Mutating an antibody Fv against a heavy-metal-associated domain

The target is a heavy-metal-associated domain-containing protein from Synergistales.

Target sequence: MVQYVLSVPEMSCHHCAKRISEALNSLGVSEFKIDMENKEITVNTDNLESVINALDEVGYEVTLKG

Starting Fv, with the heavy chain (HC) and light chain (LC) each numbered sequentially: VH: EVQLVQSGAEVKKPGSSVKVSCKASGYTFTKYYINWVRQAPGQGLEWMGEIFPKYGSAFYAQKFQGRVTITADKSTSTAYMELSSLRSEDTAVYYCARDPVDKGGYFYLDYWGQGTTVTVSS VL: DIQMTQSPSSLSASVGDRVTITCRISENIGKNLAWYQQKPGKAPKLLIYAADNLEDGVPSRFSGSGSGTDFTLTISSLQPEDFATYYCQHWGDDTLTFGQGTKLEIK

A model of the two together, with the target as the first chain:
Amino acid sequence: MVQYVLSVPEMSCHHCAKRISEALNSLGVSEFKIDMENKEITVNTDNLESVINALDEVGYEVTLKG
Amino acid sequence: EVQLVQSGAEVKKPGSSVKVSCKASGYTFTKYYINWVRQAPGQGLEWMGEIFPKYGSAFYAQKFQGRVTITADKSTSTAYMELSSLRSEDTAVYYCARDPVDKGGYFYLDYWGQGTTVTVSS
Amino acid sequence: DIQMTQSPSSLSASVGDRVTITCRISENIGKNLAWYQQKPGKAPKLLIYAADNLEDGVPSRFSGSGSGTDFTLTISSLQPEDFATYYCQHWGDDTLTFGQGTKLEIK
Repeated sequence: MVQYVLSVPEMSCHHCAKRISEALNSLGVSEFKIDMENKEITVNTDNLESVINALDEVGYEVTLKG
Repeated sequence: EVQLVQSGAEVKKPGSSVKVSCKASGYTFTKYYINWVRQAPGQGLEWMGEIFPKYGSAFYAQKFQGRVTITADKSTSTAYMELSSLRSEDTAVYYCARDPVDKGGYFYLDYWGQGTTVTVSS
Repeated sequence: DIQMTQSPSSLSASVGDRVTITCRISENIGKNLAWYQQKPGKAPKLLIYAADNLEDGVPSRFSGSGSGTDFTLTISSLQPEDFATYYCQHWGDDTLTFGQGTKLEIK
């Protein structure tokens, strides 16, 4: 498990957080935090590409922070 | 030619359940959310919940939590809404509607089914 | 809790009139607001998304404006087929919320 911080510039509401949470849960990703103020997701995963793809499918393009 | 075609009108007794279907065509069913919205006679629009068919993950309005179940069958491109423990105030037209998953973060329902009238009477 | 106030609740106007319907939101939502038209016995139809984008196939007499908390739907020259109820809609606080509706009657 590796921890990543993803920038989610289109994350502006609680509905966004619910859709993001459901997508991650559907992948079996259980360890994540959603920071609405900074528009970031912290996620522990073995497969970052699957996480990025799932978030894109539900409408959220993300970028890995440095 | 996006179409959402709903099942026919239902007359139900209090305490029973109703399951309304919504068959999608003209687009990739698994790439768009399906929402359920109802309208009681002479009243406004009331959101019930949504589903993302690819994952089968549903999210419900607080008012309906525990009574509504929203599901999707990817093999038939059909979404379902089941409402249990029906009461007379559940008499309404039930609509399914598509959310195009706008990348700008905007929320709107671009295509709607024709509606399914559910009448709950004793 | 996000509060939405749509006004007026009903309105009568003549063919050719300019009509304005407003939607006020209790917090800043940017442009994340949509407008729908519903004719009697029919499903709602999307008119405007993202506050000011006209949906394909909607007549150009319809326009939307606003950002933040105050939004308007304008019909520049009312036609007989515009008899309908109009709803604004926003998503927030884990729920999709519609305004109470504005019933437009054409004299």

Every structure and outcome here is a computer prediction, and none has been tested in the lab.

HC Y55R, in CDR-H2, is computed to be unfavorable against the starting design, which is our initial baseline. It trades an aromatic ring for a long, positively charged side chain. Neither design settles into a reliable position on the target, so there are no contacts to explain the difference.

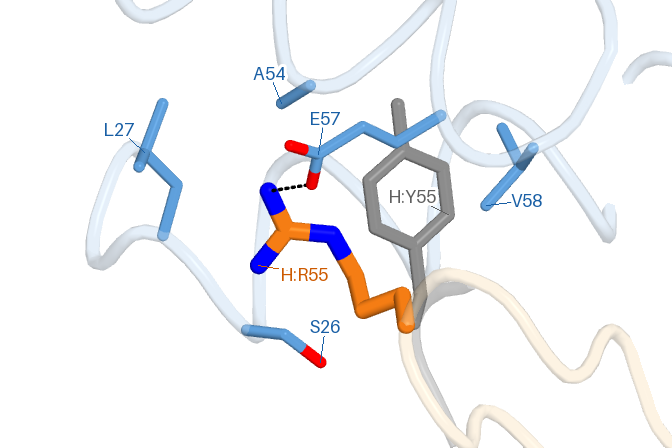
HC Y55R near target S26, A54, E57 and V58, with the old binder overlaid on the new pose; in close-ups the old side chain is gray, the new one orange and the target's residues blue. Each close-up shows one of several predicted models, with close polar atoms joined by dashes; the text counts only contacts that most of the models share.

The next variant pairs HC F52N in CDR-H2 with LC W91Y in CDR-L3, and it is computed to be unfavorable. One ring gives way to a small polar amide and the other shrinks, while the placement on the target stays uncertain.

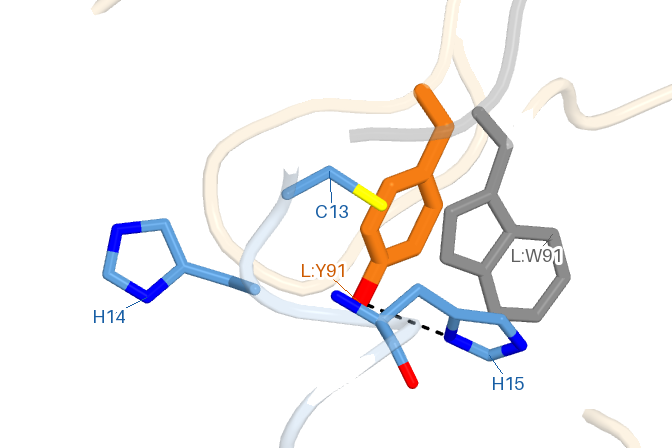
LC W91Y beside target C13, H14 and H15.

For HC Y55P, the computed effect is unfavorable. Proline removes the aromatic ring and restricts the CDR-H2 backbone, but without a dependable pose we cannot tell whether either matters.

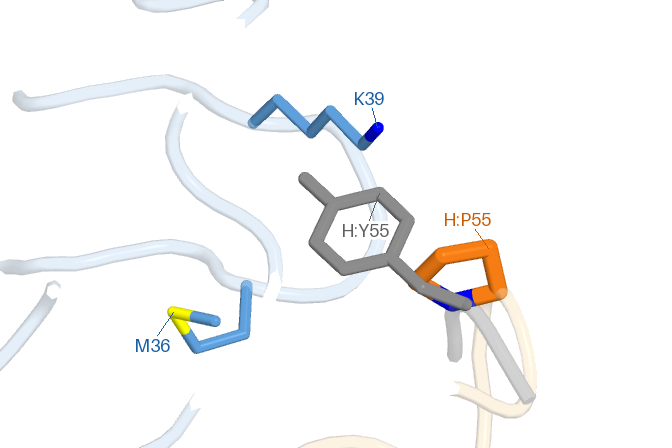
HC Y55P near target M36 and K39, with the old binder overlaid on the new pose.

HC F52L is computed to be unfavorable too. Leucine keeps this CDR-H2 position hydrophobic while giving up the flat ring, and the Fv still has no clear way to sit on the target.

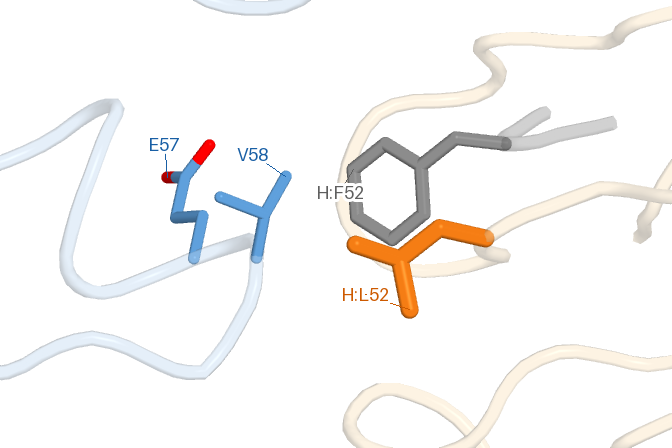
HC F52L beside target E57 and V58.

Combining HC K103G in CDR-H3 with LC K31N in CDR-L1 gives an unfavorable prediction. The variant sheds two positive charges, but its docking is too uncertain to connect that to the result.

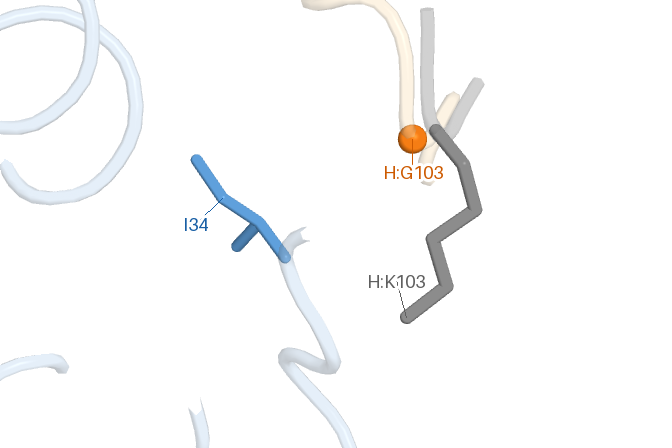
HC K103G near target I34, with the old binder overlaid on the new pose.

HC E50D and HC G104Y together are computed to be unfavorable. The first shortens an acidic side chain in CDR-H2, and the second puts a large ring on a flexible CDR-H3 position. No trustworthy interface emerges.

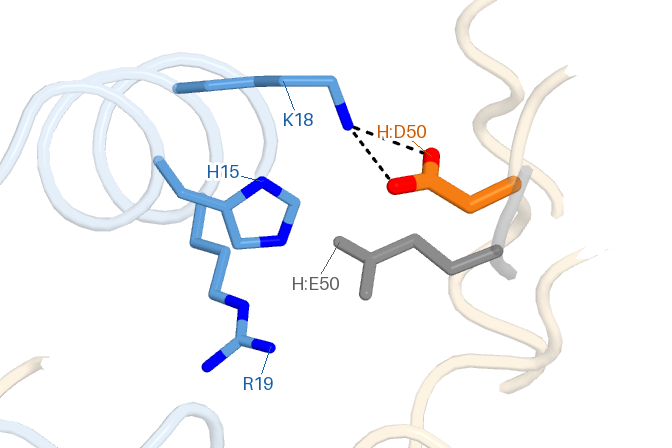
HC E50D beside target H15, K18 and R19.

A variant with HC Y55V and LC D93Y comes out unfavorable. CDR-H2 swaps a ring for a short branched side chain, and CDR-L3 swaps an acid for a ring. Again the complex is too poorly defined to suggest why.

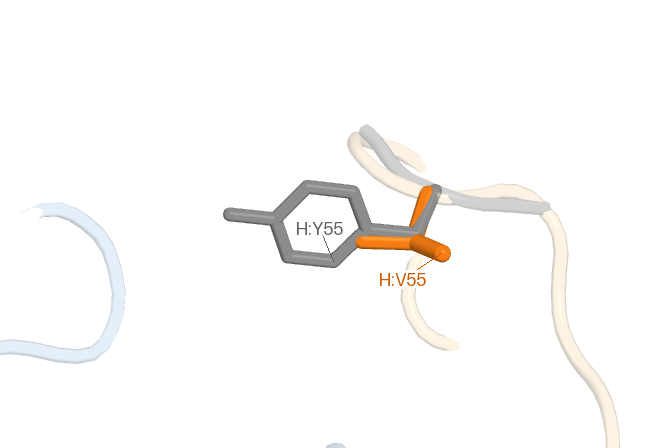
HC Y55V, with the old binder overlaid on the new pose and no target residue close enough to draw.

HC E50Y with HC K103L is computed to be unfavorable. Both replace a charge with a more hydrophobic side chain, yet the pose remains unresolved. The starting design is still the baseline.

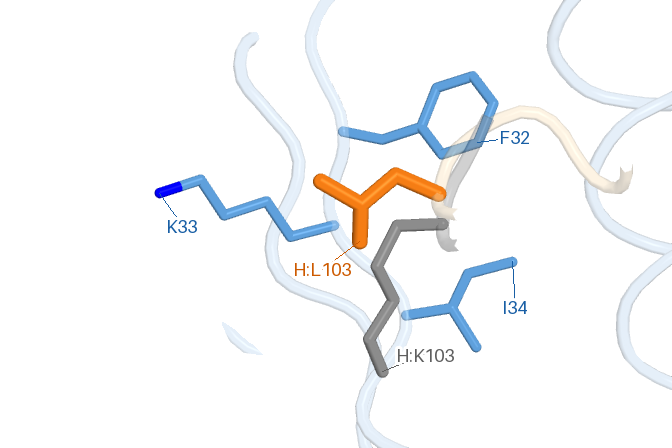
HC K103L near target F32, K33 and I34, with the old binder overlaid on the new pose.

The pairing of HC Y55F in CDR-H2 and HC D99E in CDR-H3 is computed to be strongly favorable, and it becomes the baseline. The Fv now has a defined position. HC F55 lies against target A23, S26, A54 and V58, a patch of small, mostly nonpolar side chains, and HC E99 forms a salt bridge with R19 on a target helix.

Both mutations are chemically modest. Dropping the tyrosine hydroxyl may spare the binder from burying a polar group, and the extra methylene of glutamate may bring its charge within reach of the arginine. Because they arrive together, neither can take the credit alone.

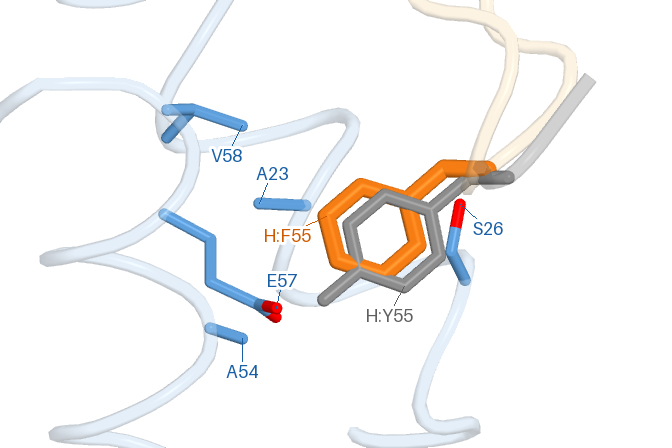
HC Y55F among target A23, S26, A54, E57 and V58.

HC Y33D in CDR-H1 plus HC V101A in CDR-H3 is computed to be strongly unfavorable. In the baseline, HC Y33 rests against target R19 and hydrogen bonds to the backbone of target V58, while HC V101 makes a hydrophobic contact with that same valine. The variant loses its defined pose. Aspartate might seem a natural partner for an arginine, but both replacements are shorter and probably leave this surface poorly covered.

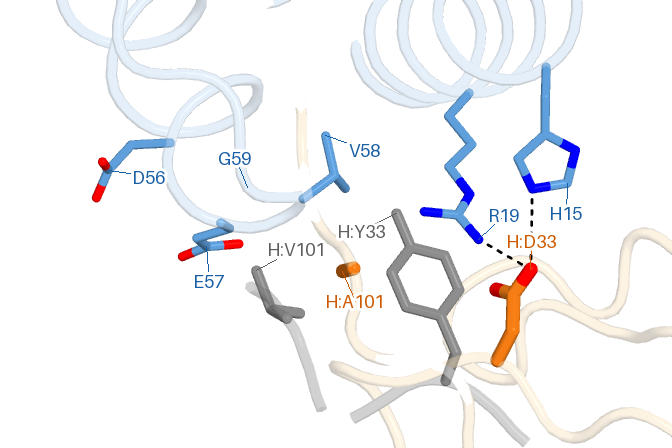
HC Y33D and HC V101A, with target H15, R19, E57, V58 and G59 nearby.

With HC Y33F and HC F59D, the prediction is strongly unfavorable, and the pose again becomes unreliable. Phenylalanine at HC 33 keeps the ring but lacks the hydroxyl for bonding to the target V58 backbone. HC F59, in CDR-H2, had stretched across target H15, K18, R19 and E22 on one helical face. Aspartate offers much less surface and puts a negative charge near target E22. Either mutation could be responsible.

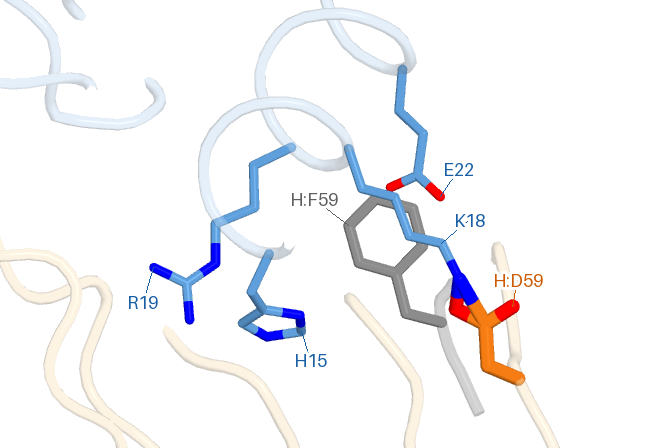
HC F59D facing target H15, K18, R19 and E22.

Two CDR-H3 mutations, HC D102R and HC G105N, are computed to be favorable and join the baseline. HC 102 only grazes target G59, whichever charge it carries. HC 105 changes more: glycine hardly reached target E10, whereas asparagine leans on it and hydrogen bonds to its backbone and to target Y60. A small amide suits a loop with exposed backbone, so HC N105 is the more visible explanation, though it is not tested alone.

Elsewhere, LC D93 gains a hydrogen bond to the target H14 backbone. HC K103 loses contact with target G59, and the salt bridge from LC D94 to target K18 disappears.

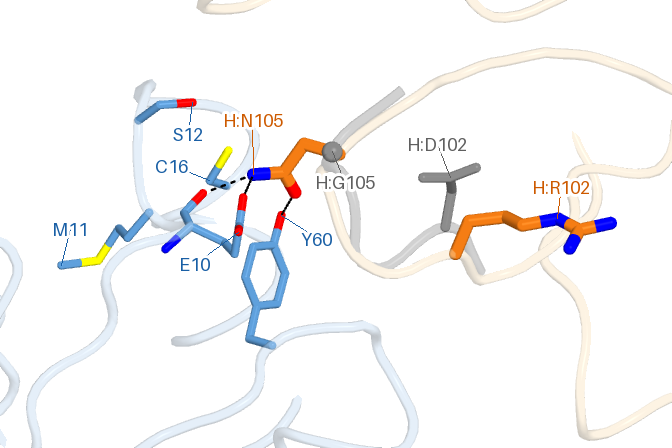
HC G105N and HC D102R, shown with target E10, M11, S12, C16 and Y60.

HC S57T with LC T95E is computed to be about neutral, so neither is kept. Threonine at HC 57, in CDR-H2, touches target E22 just as serine did, and LC 95, in CDR-L3, has no consistent contact before or after. The salt bridge between LC D94 and target K18 returns while HC E50 loses its packing against target H15, with little net effect.

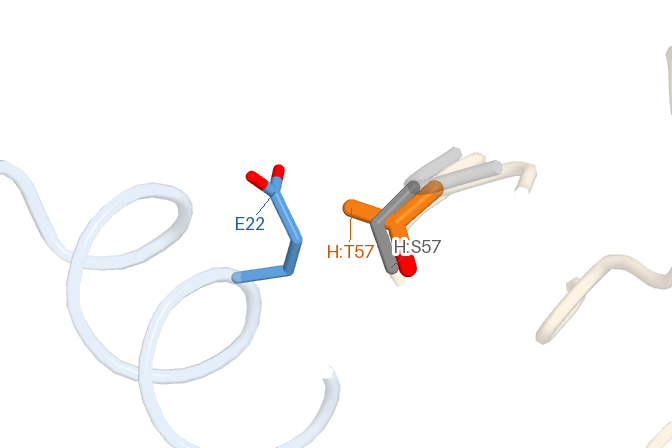
HC S57T next to target E22.

The computed effect of HC G104K and LC D93S is also neutral, and the baseline stands. HC 104 stays at the fringe of target E10. LC S93 gives up the aspartate's hydrogen bond to the target H14 backbone but keeps the backbone-to-backbone bond with target H15, which needs no particular side chain. HC N105 also loses its bond to target Y60. Those lost bonds appear dispensable, unless something else offsets them.

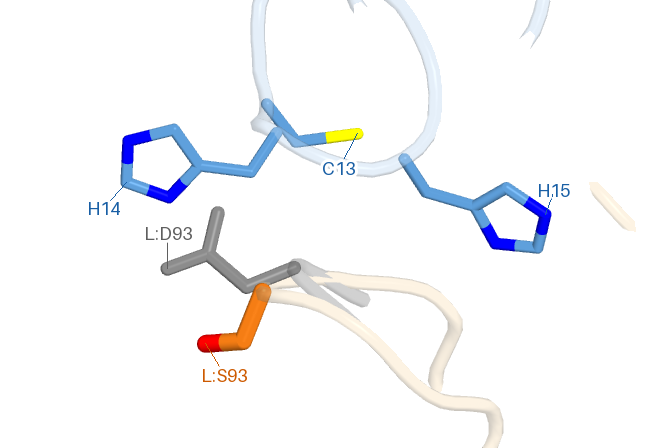
LC D93S beside target C13, H14 and H15.

On its own, LC W91A is computed to be favorable, and it is carried forward. The CDR-L3 tryptophan had pressed against target H15, which alanine only brushes. In exchange, HC F107 in CDR-H3 gains contact with target C13 and H15. HC F55 shifts from target A23 toward E57, HC E50 stops packing against target H15, and LC D93 loses its bond to the target H14 backbone.

A plausible reading is that a bulky ring at LC 91 crowds this corner, and removing it lets HC F107 settle in. The earlier LC W91Y kept a ring there, though its companion mutation and uncertain pose make it a weak comparison. A residue can touch the target and still stand in the way of a better fit.

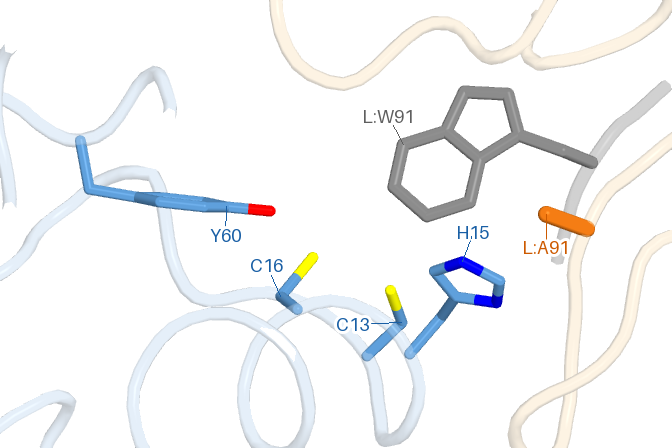
LC W91A near target C13, H15, C16 and Y60.

HC E99K together with HC F107A is computed to be strongly unfavorable. Lysine puts a positive charge where glutamate paired with target R19, and alanine removes the ring that covered target C13, H15 and R19. No credible pose survives. Repulsion and lost packing are both likely causes, and this variant cannot separate them.

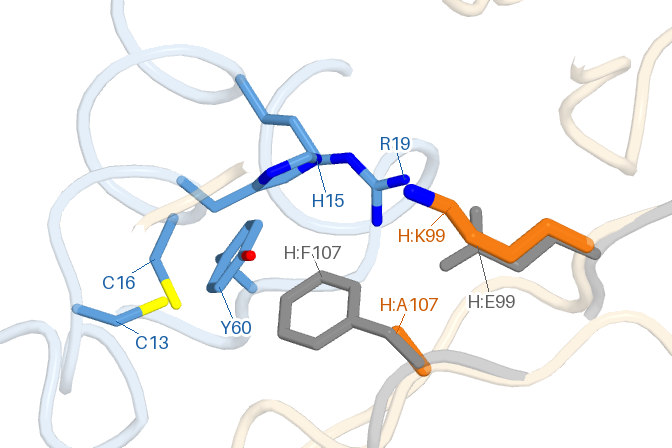
HC F107A and HC E99K near target C13, H15, C16, R19 and Y60, with the variant overlaid on the earlier design's pose.

For HC F52Y plus HC V101T, the computed outcome is strongly unfavorable. The local contacts look intact: HC Y52 still lies against target E57 and V58 and adds a hydrogen bond to E57, while HC T101 still touches target V58. HC F55 even regains target A23. However, HC Y33 loses its bond to the target V58 backbone, HC S57 leaves target E22, and HC F59 leaves target R19.

Each mutation introduces a hydroxyl at a position touching the target's valine, which may disturb a snug nonpolar fit. The new hydrogen bond does not make up for the damage.

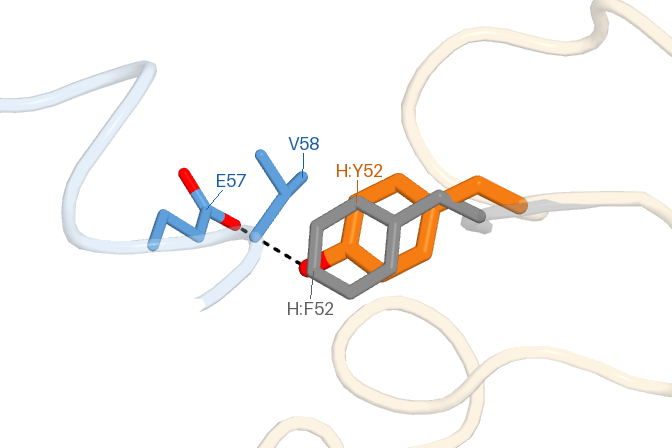
HC F52Y against target E57 and V58.

HC F55S with HC S57Y is computed to be strongly unfavorable. Where phenylalanine covered target S26, A54, E57 and V58, serine just skims target E22 and S26. Tyrosine at HC 57 touches only target E22, as the serine there did. HC Y33 loses its bond to the target V58 backbone, HC F59 loses target R19, and the LC T95 backbone loses a hydrogen bond to target H15. Moving the ring along CDR-H2 seems to uncover the hydrophobic patch without finding a replacement.

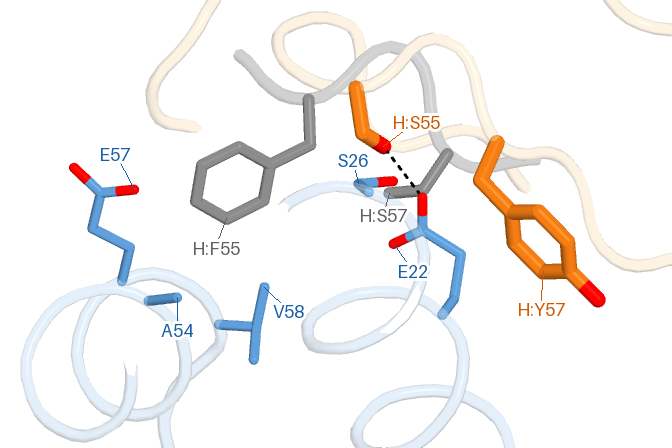
HC F55S and HC S57Y, with target E22, S26, A54, E57 and V58.

The best design carries HC Y55F, HC D99E, HC D102R, HC G105N and LC W91A. It is computed to be far more favorable than the start, although confidence in its predicted interface is only moderate.

Final Fv: VH: EVQLVQSGAEVKKPGSSVKVSCKASGYTFTKYYINWVRQAPGQGLEWMGEIFPKFGSAFYAQKFQGRVTITADKSTSTAYMELSSLRSEDTAVYYCAREPVRKGNYFYLDYWGQGTTVTVSS VL: DIQMTQSPSSLSASVGDRVTITCRISENIGKNLAWYQQKPGKAPKLLIYAADNLEDGVPSRFSGSGSGTDFTLTISSLQPEDFATYYCQHAGDDTLTFGQGTKLEIK

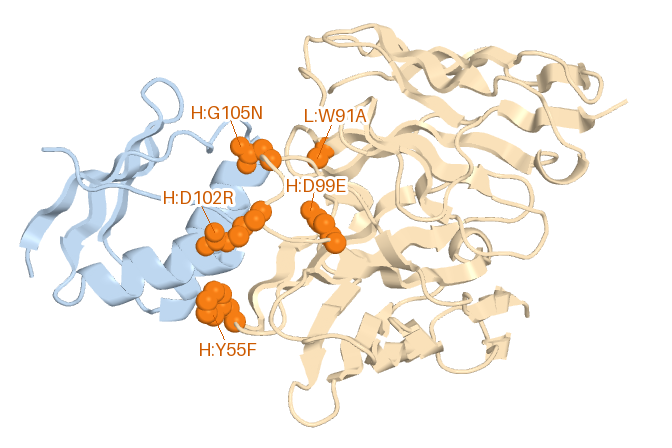
The whole final complex, with the target pale blue, the binder pale orange and side chains that differ from the start as orange spheres.

The predictions favor a binder that covers the target's two helical surfaces, mostly through the heavy chain. Around target A54 and V58, they favor nonpolar side chains: phenylalanines at HC 52 and HC 55 and valine at HC 101, with HC K54 forming a salt bridge to target E57 alongside. Tyrosine at HC 33 links the two surfaces, resting on target R19 and hydrogen bonding to the target V58 backbone.

Around target H15 and R19, the favored arrangement combines acids and rings. HC E50 and HC E99 form salt bridges with target R19, and HC E50 also hydrogen bonds to target H15. HC F59 and HC F107 lie against both residues, while framework HC W47 and the LC T95 backbone also meet the histidine. A small side chain at LC 91 appears to leave room for this, and asparagine at HC 105 reaches the loop backbone at target E10.

Most mutations came in pairs, so the warnings are tentative. The predictions argue against shrinking the rings at HC 33, 55, 59 and 107, placing a positive charge opposite target R19, adding hydroxyls at HC 52 and HC 101, and restoring tryptophan at LC 91. HC 104, LC 93 and LC 95 seem more forgiving, as does a conservative swap at HC 57.